The target is a GNAT family acetyltransferase.

Target sequence: MMFKQEPGRFYINDESGKMIAEITYKYIGEYIAATHTFVDPVLRGQGIAQKLVDEVVRLSRSEGKKIDPVCPYVKNLFEKDMQYSDVYLKR

Starting binder sequence: SREEYERMSPEERKEFREKLFEELEEMYEEIRERAEERLERLGKFTEEEKEKVFNMIDDAYMYYMSNIEEDDNVDFDAPAEFREVYSEIMEIQ

Predicted structure:
Amino acid sequence: MMFKQEPGRFYINDESGKMIAEITYKYIGEYIAATHTFVDPVLRGQGIAQKLVDEVVRLSRSEGKKIDPVCPYVKNLFEKDMQYSDVYLKR
Amino acid sequence: SREEYERMSPEERKEFREKLFEELEEMYEEIRERAEERLERLGKFTEEEKEKVFNMIDDAYMYYMSNIEEDDNVDFDAPAEFREVYSEIMEIQ
Repeated sequence: MMFKQEPGRFYINDESGKMIAEITYKYIGEYIAATHTFVDPVLRGQGIAQKLVDEVVRLSRSEGKKIDPVCPYVKNLFEKDMQYSDVYLKR
Repeated sequence: SREEYERMSPEERKEFREKLFEELEEMYEEIRERAEERLERLGKFTEEEKEKVFNMIDDAYMYYMSNIEEDDNVDFDAPAEFREVYSEIMEIQ
């Protein structure tokens, strides 16, 4: 499943044009804050939340910036999975 | 209730939503921890099966968080609805 991108967000719409998943982010100096995520119940159980984070992670790696995991889901993910250690902005 | 919420100032509404965010966040952390403990205790699930359980929790959490973020469309039942996801997971055999 391929996400569309606009400045500050990745998202998916269904066939009727309804948004069914989204992650938003902001640049804060030298790092990125993941600010908001949404996954419609129709997508529940497909791991869309992690896939959305992975798009921001890809962006972070390409720009050499770290991610501040403001969202508890993202923080939990970064703490449990070492694949994100290169982008995790620990405080 | 919605009637009480609509009487609040914008600042009071923001504070109310912040408390709902905190409540959902605490429930999420508890639900994830208890799901991990139950799956370990039962000891009969593949890693793929466990992943599906956590995907259900995570995706539901994101949905209910989004339902309390907007000032004029707050789902006051989001914490109770999210807790029902936990009940479904704890019925897994």

Every structure and outcome here is a computer prediction, with nothing measured in the lab.

## Step 1: Tyr63Trp

Tyr63Trp enlarges an aromatic side chain on the binder's third helix. The starting design, our first template, has no reliable placement on the target, so Tyr63 has no contacts to describe.

The variant ranks about level, and the template stays. Its placement is just as uncertain, so the tie says little about which ring suits this position.

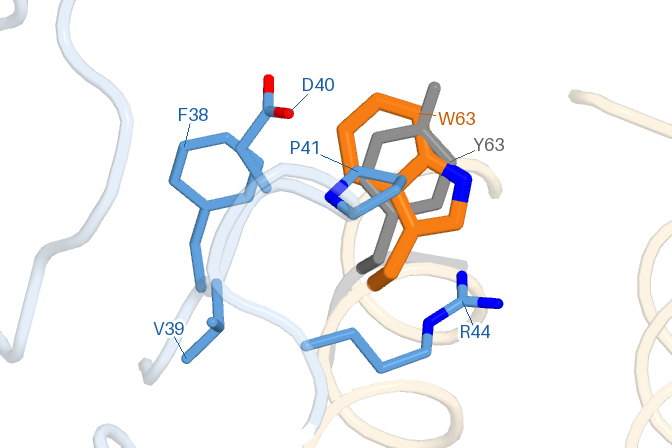
Tyr63Trp, with the old side chain in gray, the new one in orange, and target Phe38, Val39, Asp40, Pro41 and Arg44 in blue. In every panel, a dashed line is a polar contact in that particular model; the text counts only contacts that most of the models share.

## Step 2: Ala60Leu

Ala60Leu puts a larger hydrophobic side chain one turn earlier on the same helix, where the alanine has no established partner.

This mutation scores below the template and is dropped. Leucine may be too bulky here, but neither design settles onto the target clearly enough to tell.

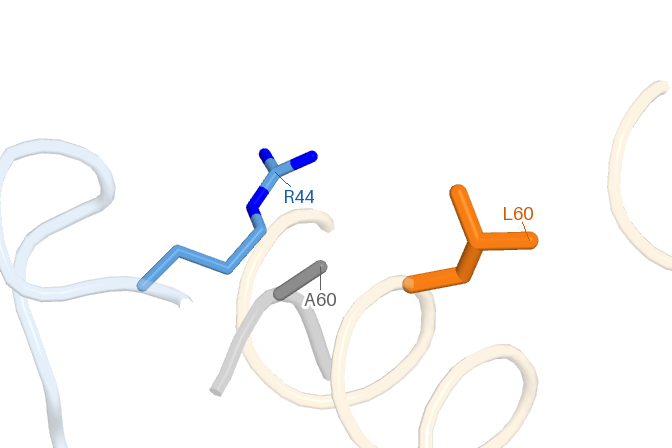
Ala60Leu beside target Arg44.

## Step 3: Tyr28Glu

On the binder's second helix, Tyr28Glu trades an aromatic ring for an acidic side chain. What the tyrosine touches is unknown.

Computed binding goes up sharply, and this design becomes the template. The binder now has a defined position, with its third helix against the target. Glu28 itself makes no consistent target contact in this structure, so its contacts do not explain the gain.

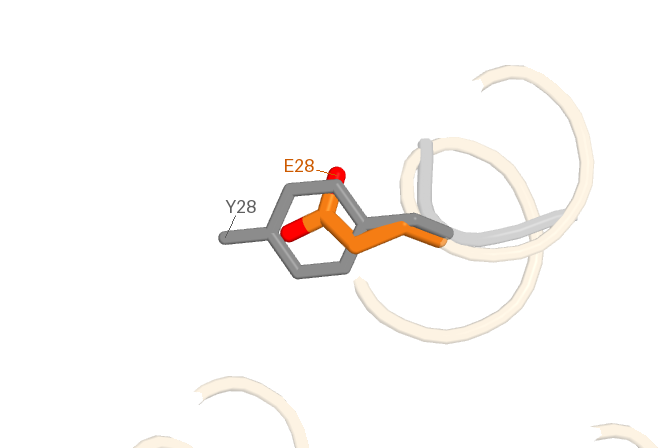
Tyr28Glu, with the old binder overlaid on the new pose and no target residue close enough to draw.

## Step 4: Lys52Arg

Lys52Arg keeps a positive charge on the third helix but changes its shape. The lysine only grazes Gly45, in a loop of the target.

The variant ranks far lower, loses its clear placement and is discarded. So light a contact hardly accounts for this, although arginine's broad guanidinium group might fit poorly beside the loop.

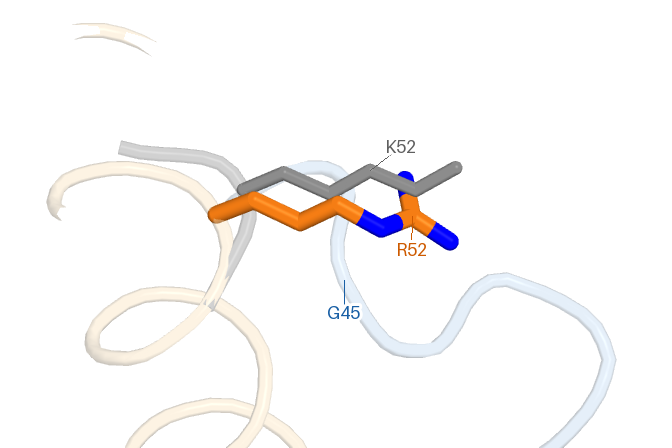
Lys52Arg next to target Gly45.

## Step 5: Tyr63Leu

Tyr63Leu replaces a ring with a branched aliphatic side chain. In the current template, Tyr63 rests against target Phe38 and Pro41.

The calculation strongly disfavors the change, so tyrosine stays. No dependable binding position remains. A flat ring can cover both a phenylalanine and a proline, and leucine probably lacks the reach and shape to do so.

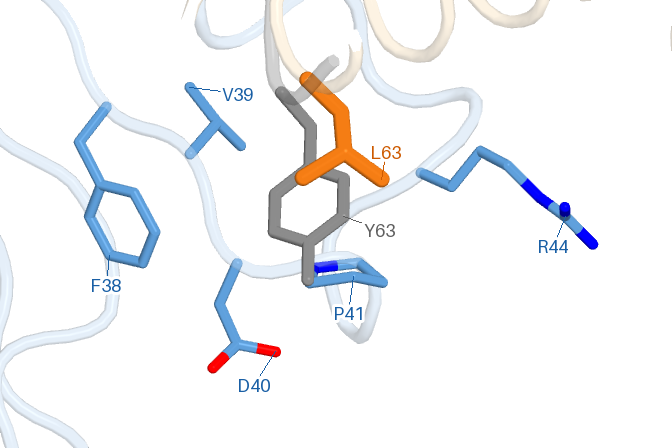
Tyr63Leu near target Phe38, Pro41 and Arg44.

## Step 6: Asp59Asn + Ala60Asp + Tyr63Phe + Ser66Asp

All four mutations fall on the third helix. Binder Asp59 sits against target Arg44, Gly47 and Ile48 and hydrogen-bonds to the backbone from Gly45 through Ala49. Ala60 touches target Arg44, Tyr63 covers target Phe38 and Pro41, and Ser66 brushes the target strand from His36 to Phe38.

The combination scores far below the template and is not kept, its placement now uncertain. A glycine-rich loop leading into a helix often cradles an anion with its backbone NH groups, so neutralizing Asp59 is a plausible cause. The other mutations could contribute too.

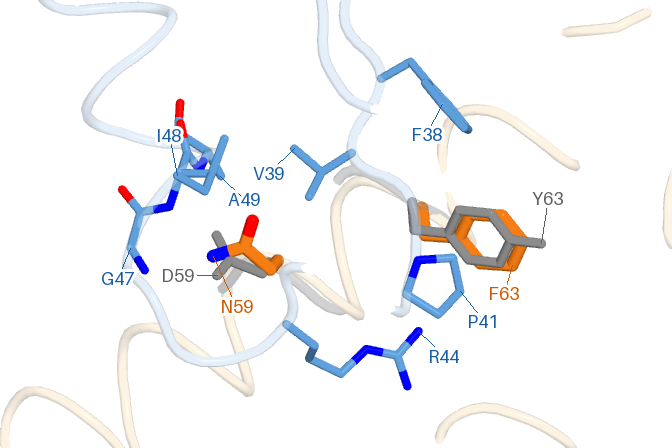
Asp59Asn + Tyr63Phe overlaid on the template's pose, with target Phe38, Pro41, Arg44 and Gly47 to Ala49.

## Step 7: Tyr61Leu + Val74Ile + Glu81Lys + Ile92Leu

Tyr61, on the binder's third helix, lies against target Tyr73 and hydrogen-bonds to target Asn76. Binder Val74 and Ile92 are in loops and Glu81 is on the fourth helix, all without lasting target contacts.

This set ranks far higher, and all four mutations enter the template. Leu61 keeps the contact with Tyr73 but gives up the hydrogen bond, while the other three still have no regular partner on the target.

Nearby, binder Met65 gains contact with target Tyr73, and Asn55 gains a hydrogen bond to the backbone of target Gly45. Binder Asp58 loses its packing and hydrogen bond with Tyr73, and Asp59 stops packing against target Ile48. Leucine may let the helix settle better around Tyr73, though this step alone cannot assign credit.

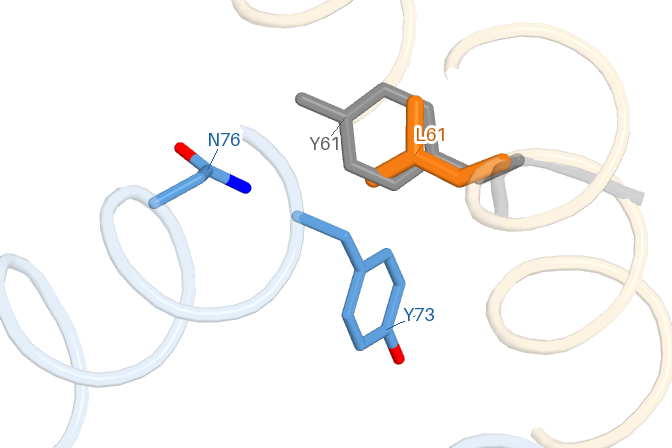
Tyr61Leu with target Tyr73 and Asn76.

## Step 8: Glu25Lys + Asn55Gln + Asp59Gly + Ala60Gly

Binder Glu25, on the second helix, touches target Asn76. The other three face the target loop: Asn55 lies along Gly45 to Gly47, Asp59 bonds to the backbone, and Ala60 meets Arg44.

Predicted binding goes down steeply, leaving the template unchanged. The variant cannot be placed with confidence. Glycine cannot replace the aspartate's hydrogen bonds, and adjacent glycines tend to loosen a helix, so both effects may be involved.

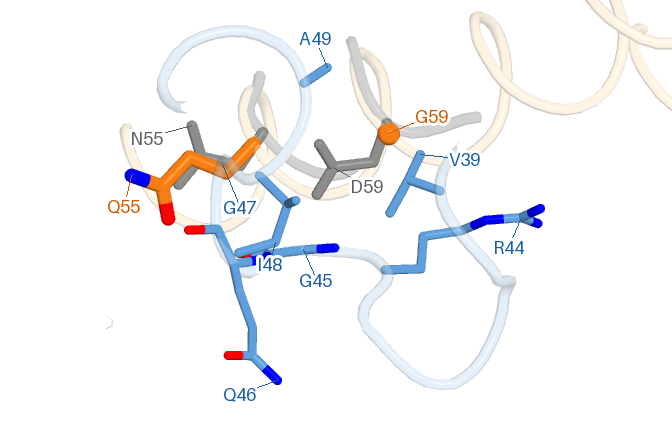
Asp59Gly + Asn55Gln overlaid on the template's pose, with target Val39 and Arg44 to Ala49.

## Step 9: Phe21Met + Glu28Phe + Asp59Ala + Tyr64Gly

On the second helix, Phe21 leans on target Pro72, and Glu28 forms a salt bridge with target Lys80 in this template. On the third, Asp59 holds the target loop and Tyr64 skims target Arg44.

The result ranks far lower and is set aside, with no clear docking position. Both helices lose side chains that meet the target, and the missing Asp59 carboxylate is only one of several suspects.

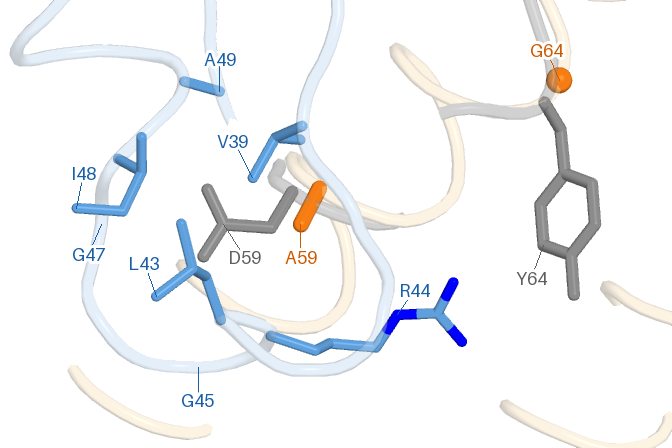
Asp59Ala + Tyr64Gly overlaid on the template's pose, near target Arg44, Gly45 and Gly47 to Ala49.

## Step 10: Phe21Met + Met56Leu + Leu61Phe + Met65Arg

These mutations alter four hydrophobic binder residues. Phe21, Leu61 and Met65 together cover target Pro72 and Tyr73, while Met56 lies against target Arg44 and Gly45.

The set is heavily disfavored by the calculation, and the template holds. There is no trustworthy complex to inspect. A charged arginine or a bulkier ring could disturb the packing around Pro72 and Tyr73, but neither is tested alone.

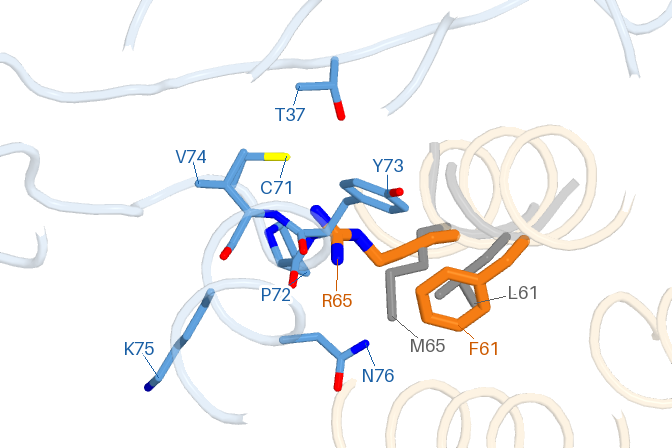
Met65Arg + Leu61Phe overlaid on the template's pose, with target Thr37 and Cys71 to Asn76.

## Step 11: Tyr63Met

Tyr63Met puts a flexible hydrophobic chain where the binder's ring meets target Phe38 and Pro41.

It scores far below the template and is dropped. As with leucine, the binder's position becomes uncertain. These two single mutations suggest that hydrophobicity is not enough, and that the site needs tyrosine's ring, its hydroxyl or both.

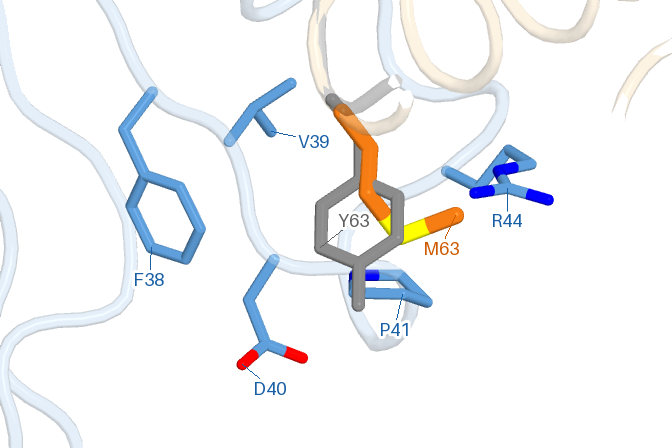
Tyr63Met overlaid on the template's pose, near target Phe38, Pro41 and Arg44.

## Step 12: Glu28Arg + Met56Gln + Tyr63Phe + Glu69Val

Binder Glu28 pairs with target Lys80, Met56 lines the target loop, and Tyr63 meets target Phe38 and Pro41. Glu69, late in the third helix, hydrogen-bonds to target His36 and touches Pro72.

Computed binding goes down by a wide margin, and nothing carries forward. The variant has no settled pose. Arginine could repel Lys80, and valine cannot make glutamate's hydrogen bond, so whether phenylalanine alone could serve at position 63 stays open.

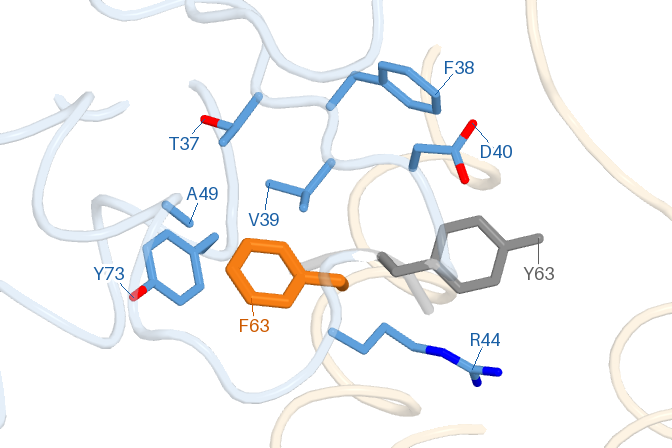
Tyr63Phe with target Thr37 to Asp40, Arg44, Ala49 and Tyr73.

## Step 13: Asn55His + Asp59Lys + Met65Leu + Ser66Tyr

Binder Asn55 and Asp59 both hydrogen-bond to the target loop. Further along the helix, Met65 contacts target Pro72 and Tyr73, and Ser66 sits at the edge of the target strand.

The variant ranks far below the template, which stays. Its placement is unreliable. Lysine is likely a poor match for a site suited to an anion, and tyrosine may crowd the strand, but the effects cannot be separated.

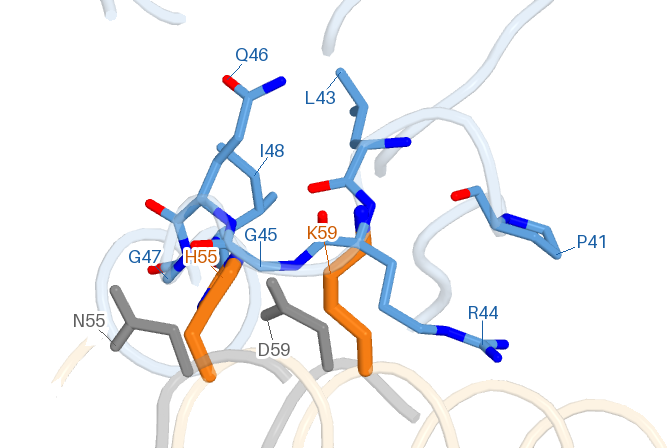
Asp59Lys + Asn55His overlaid on the template's pose, with target Pro41 and Leu43 to Ile48.

## Step 14: Leu61Tyr

Leu61Tyr restores the starting residue at a position where leucine rests on target Tyr73.

The reversion ranks lower, so leucine is retained. Tyr61 touches target Tyr73 and Asn76 and regains its hydrogen bond to Asn76. Binder Tyr63 and Ser66 also pick up packing against target Val39 and Phe38, respectively. However, Met65 loses target Tyr73, and Asn55 loses its bond to target Gly45.

This isolates Leu61 as a contributor to the gain in step 7. The smaller side chain probably leaves room for Met65 to share Tyr73, which seems worth more than an extra hydrogen bond.

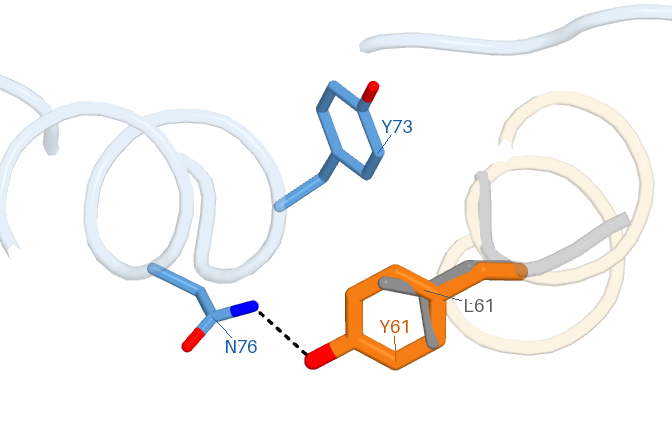
Leu61Tyr with target Tyr73 and Asn76.

## Step 15: Met56Gln

Met56Gln substitutes a polar side chain of similar length for the methionine lying against target Arg44 and Gly45.

Computed binding is essentially unchanged, and the template keeps methionine. Gln56 touches the same residues, suggesting that length and flexibility matter more here than hydrophobicity. Binder Asp59, Tyr63 and Ser66 gain packing against target Ile48, Val39 and Phe38, respectively, while Asn55 loses its hydrogen bond to the loop.

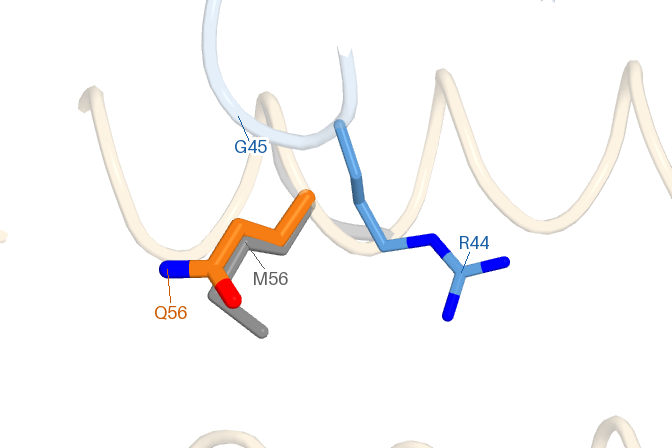
Met56Gln beside target Arg44 and Gly45.

## Step 16: Glu28Gln

Glu28Gln preserves the side chain's shape but removes the charge that pairs with target Lys80.

The two designs score about the same, and Glu28 stays. Gln28 hydrogen-bonds to target Asn76 and Lys80, binder Tyr63 gains target Val39, and Asn55 again loses its bond to the loop. The salt bridge appears dispensable when another polar contact replaces it.

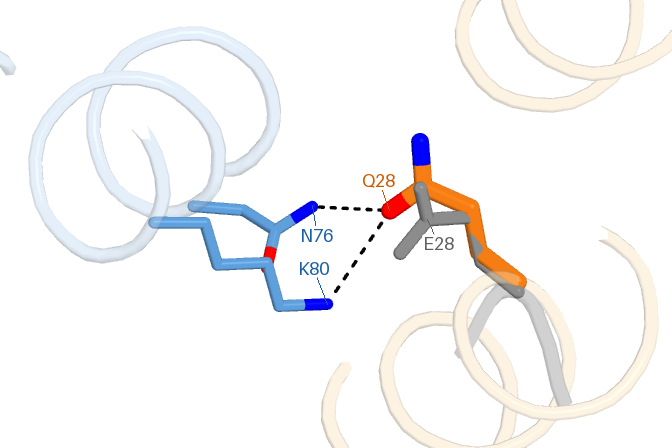
Glu28Gln with target Asn76 and Lys80.

## Step 17: Glu25Met + Met56Glu + Asp59Glu + Ala60Val

Binder Glu25 contacts target Asn76. Met56, Asp59 and Ala60 gather around target Arg44, with Asp59 also bonding to the loop backbone.

The calculation strongly disfavors this set, which has no convincing placement and is discarded. Glutamate keeps the charge at position 59 but may be too long for the loop. Valine at 60 might also crowd Arg44, and no single mutation can be blamed.

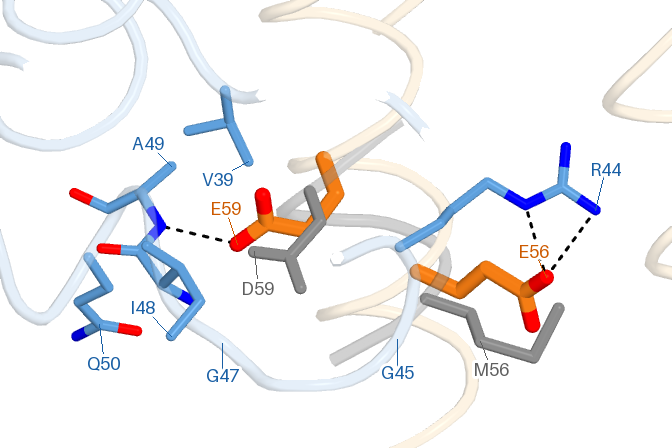
Asp59Glu + Met56Glu near target Arg44, Gly45 and Gly47 to Gln50.

## The overall best design

The best design is the template from step 7. It carries Tyr28Glu + Tyr61Leu + Val74Ile + Glu81Lys + Ile92Leu, ranks far higher than the start and has a confidently predicted interface.

Final binder sequence: SREEYERMSPEERKEFREKLFEELEEMEEEIRERAEERLERLGKFTEEEKEKVFNMIDDALMYYMSNIEEDDNIDFDAPAKFREVYSEIMELQ

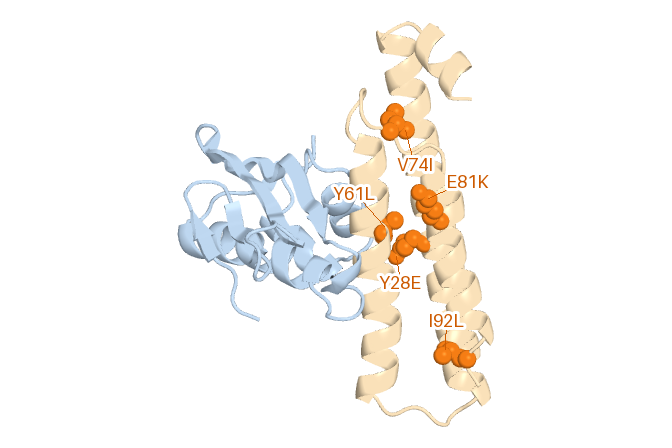
The final complex, with the target in pale blue, the binder in pale orange and side chains that differ from the start as orange spheres.

## What this target wants

The predictions favor a binder helix that spans the target's Arg44 to Gly47 loop, the surface at Phe38 and Pro41, and the patch at Pro72 and Tyr73. Single mutations support three choices on that helix: tyrosine over leucine or methionine at 63, leucine over tyrosine at 61, and lysine over arginine at 52.

Binder Asp59 looks like the polar anchor, with a small alanine beside it at 60. Every design that replaces Asp59 ranks far lower, although each also carries other mutations. Phe21 and Met65 supply hydrophobic cover for target Pro72, and Glu69 bonds to target His36. Binder Met62, never mutated, nestles among the target strand, Ala49, Leu52 and Tyr73.

At binder position 28, the calculation much prefers glutamate to tyrosine and accepts glutamine about equally. Position 56 takes methionine or glutamine, and Asn55's hydrogen bond appears optional. The predictions argue against aliphatic replacements for Tyr63, extra bulk at 60 or 61, and sets of mutations that disturb the aspartate in the target's loop.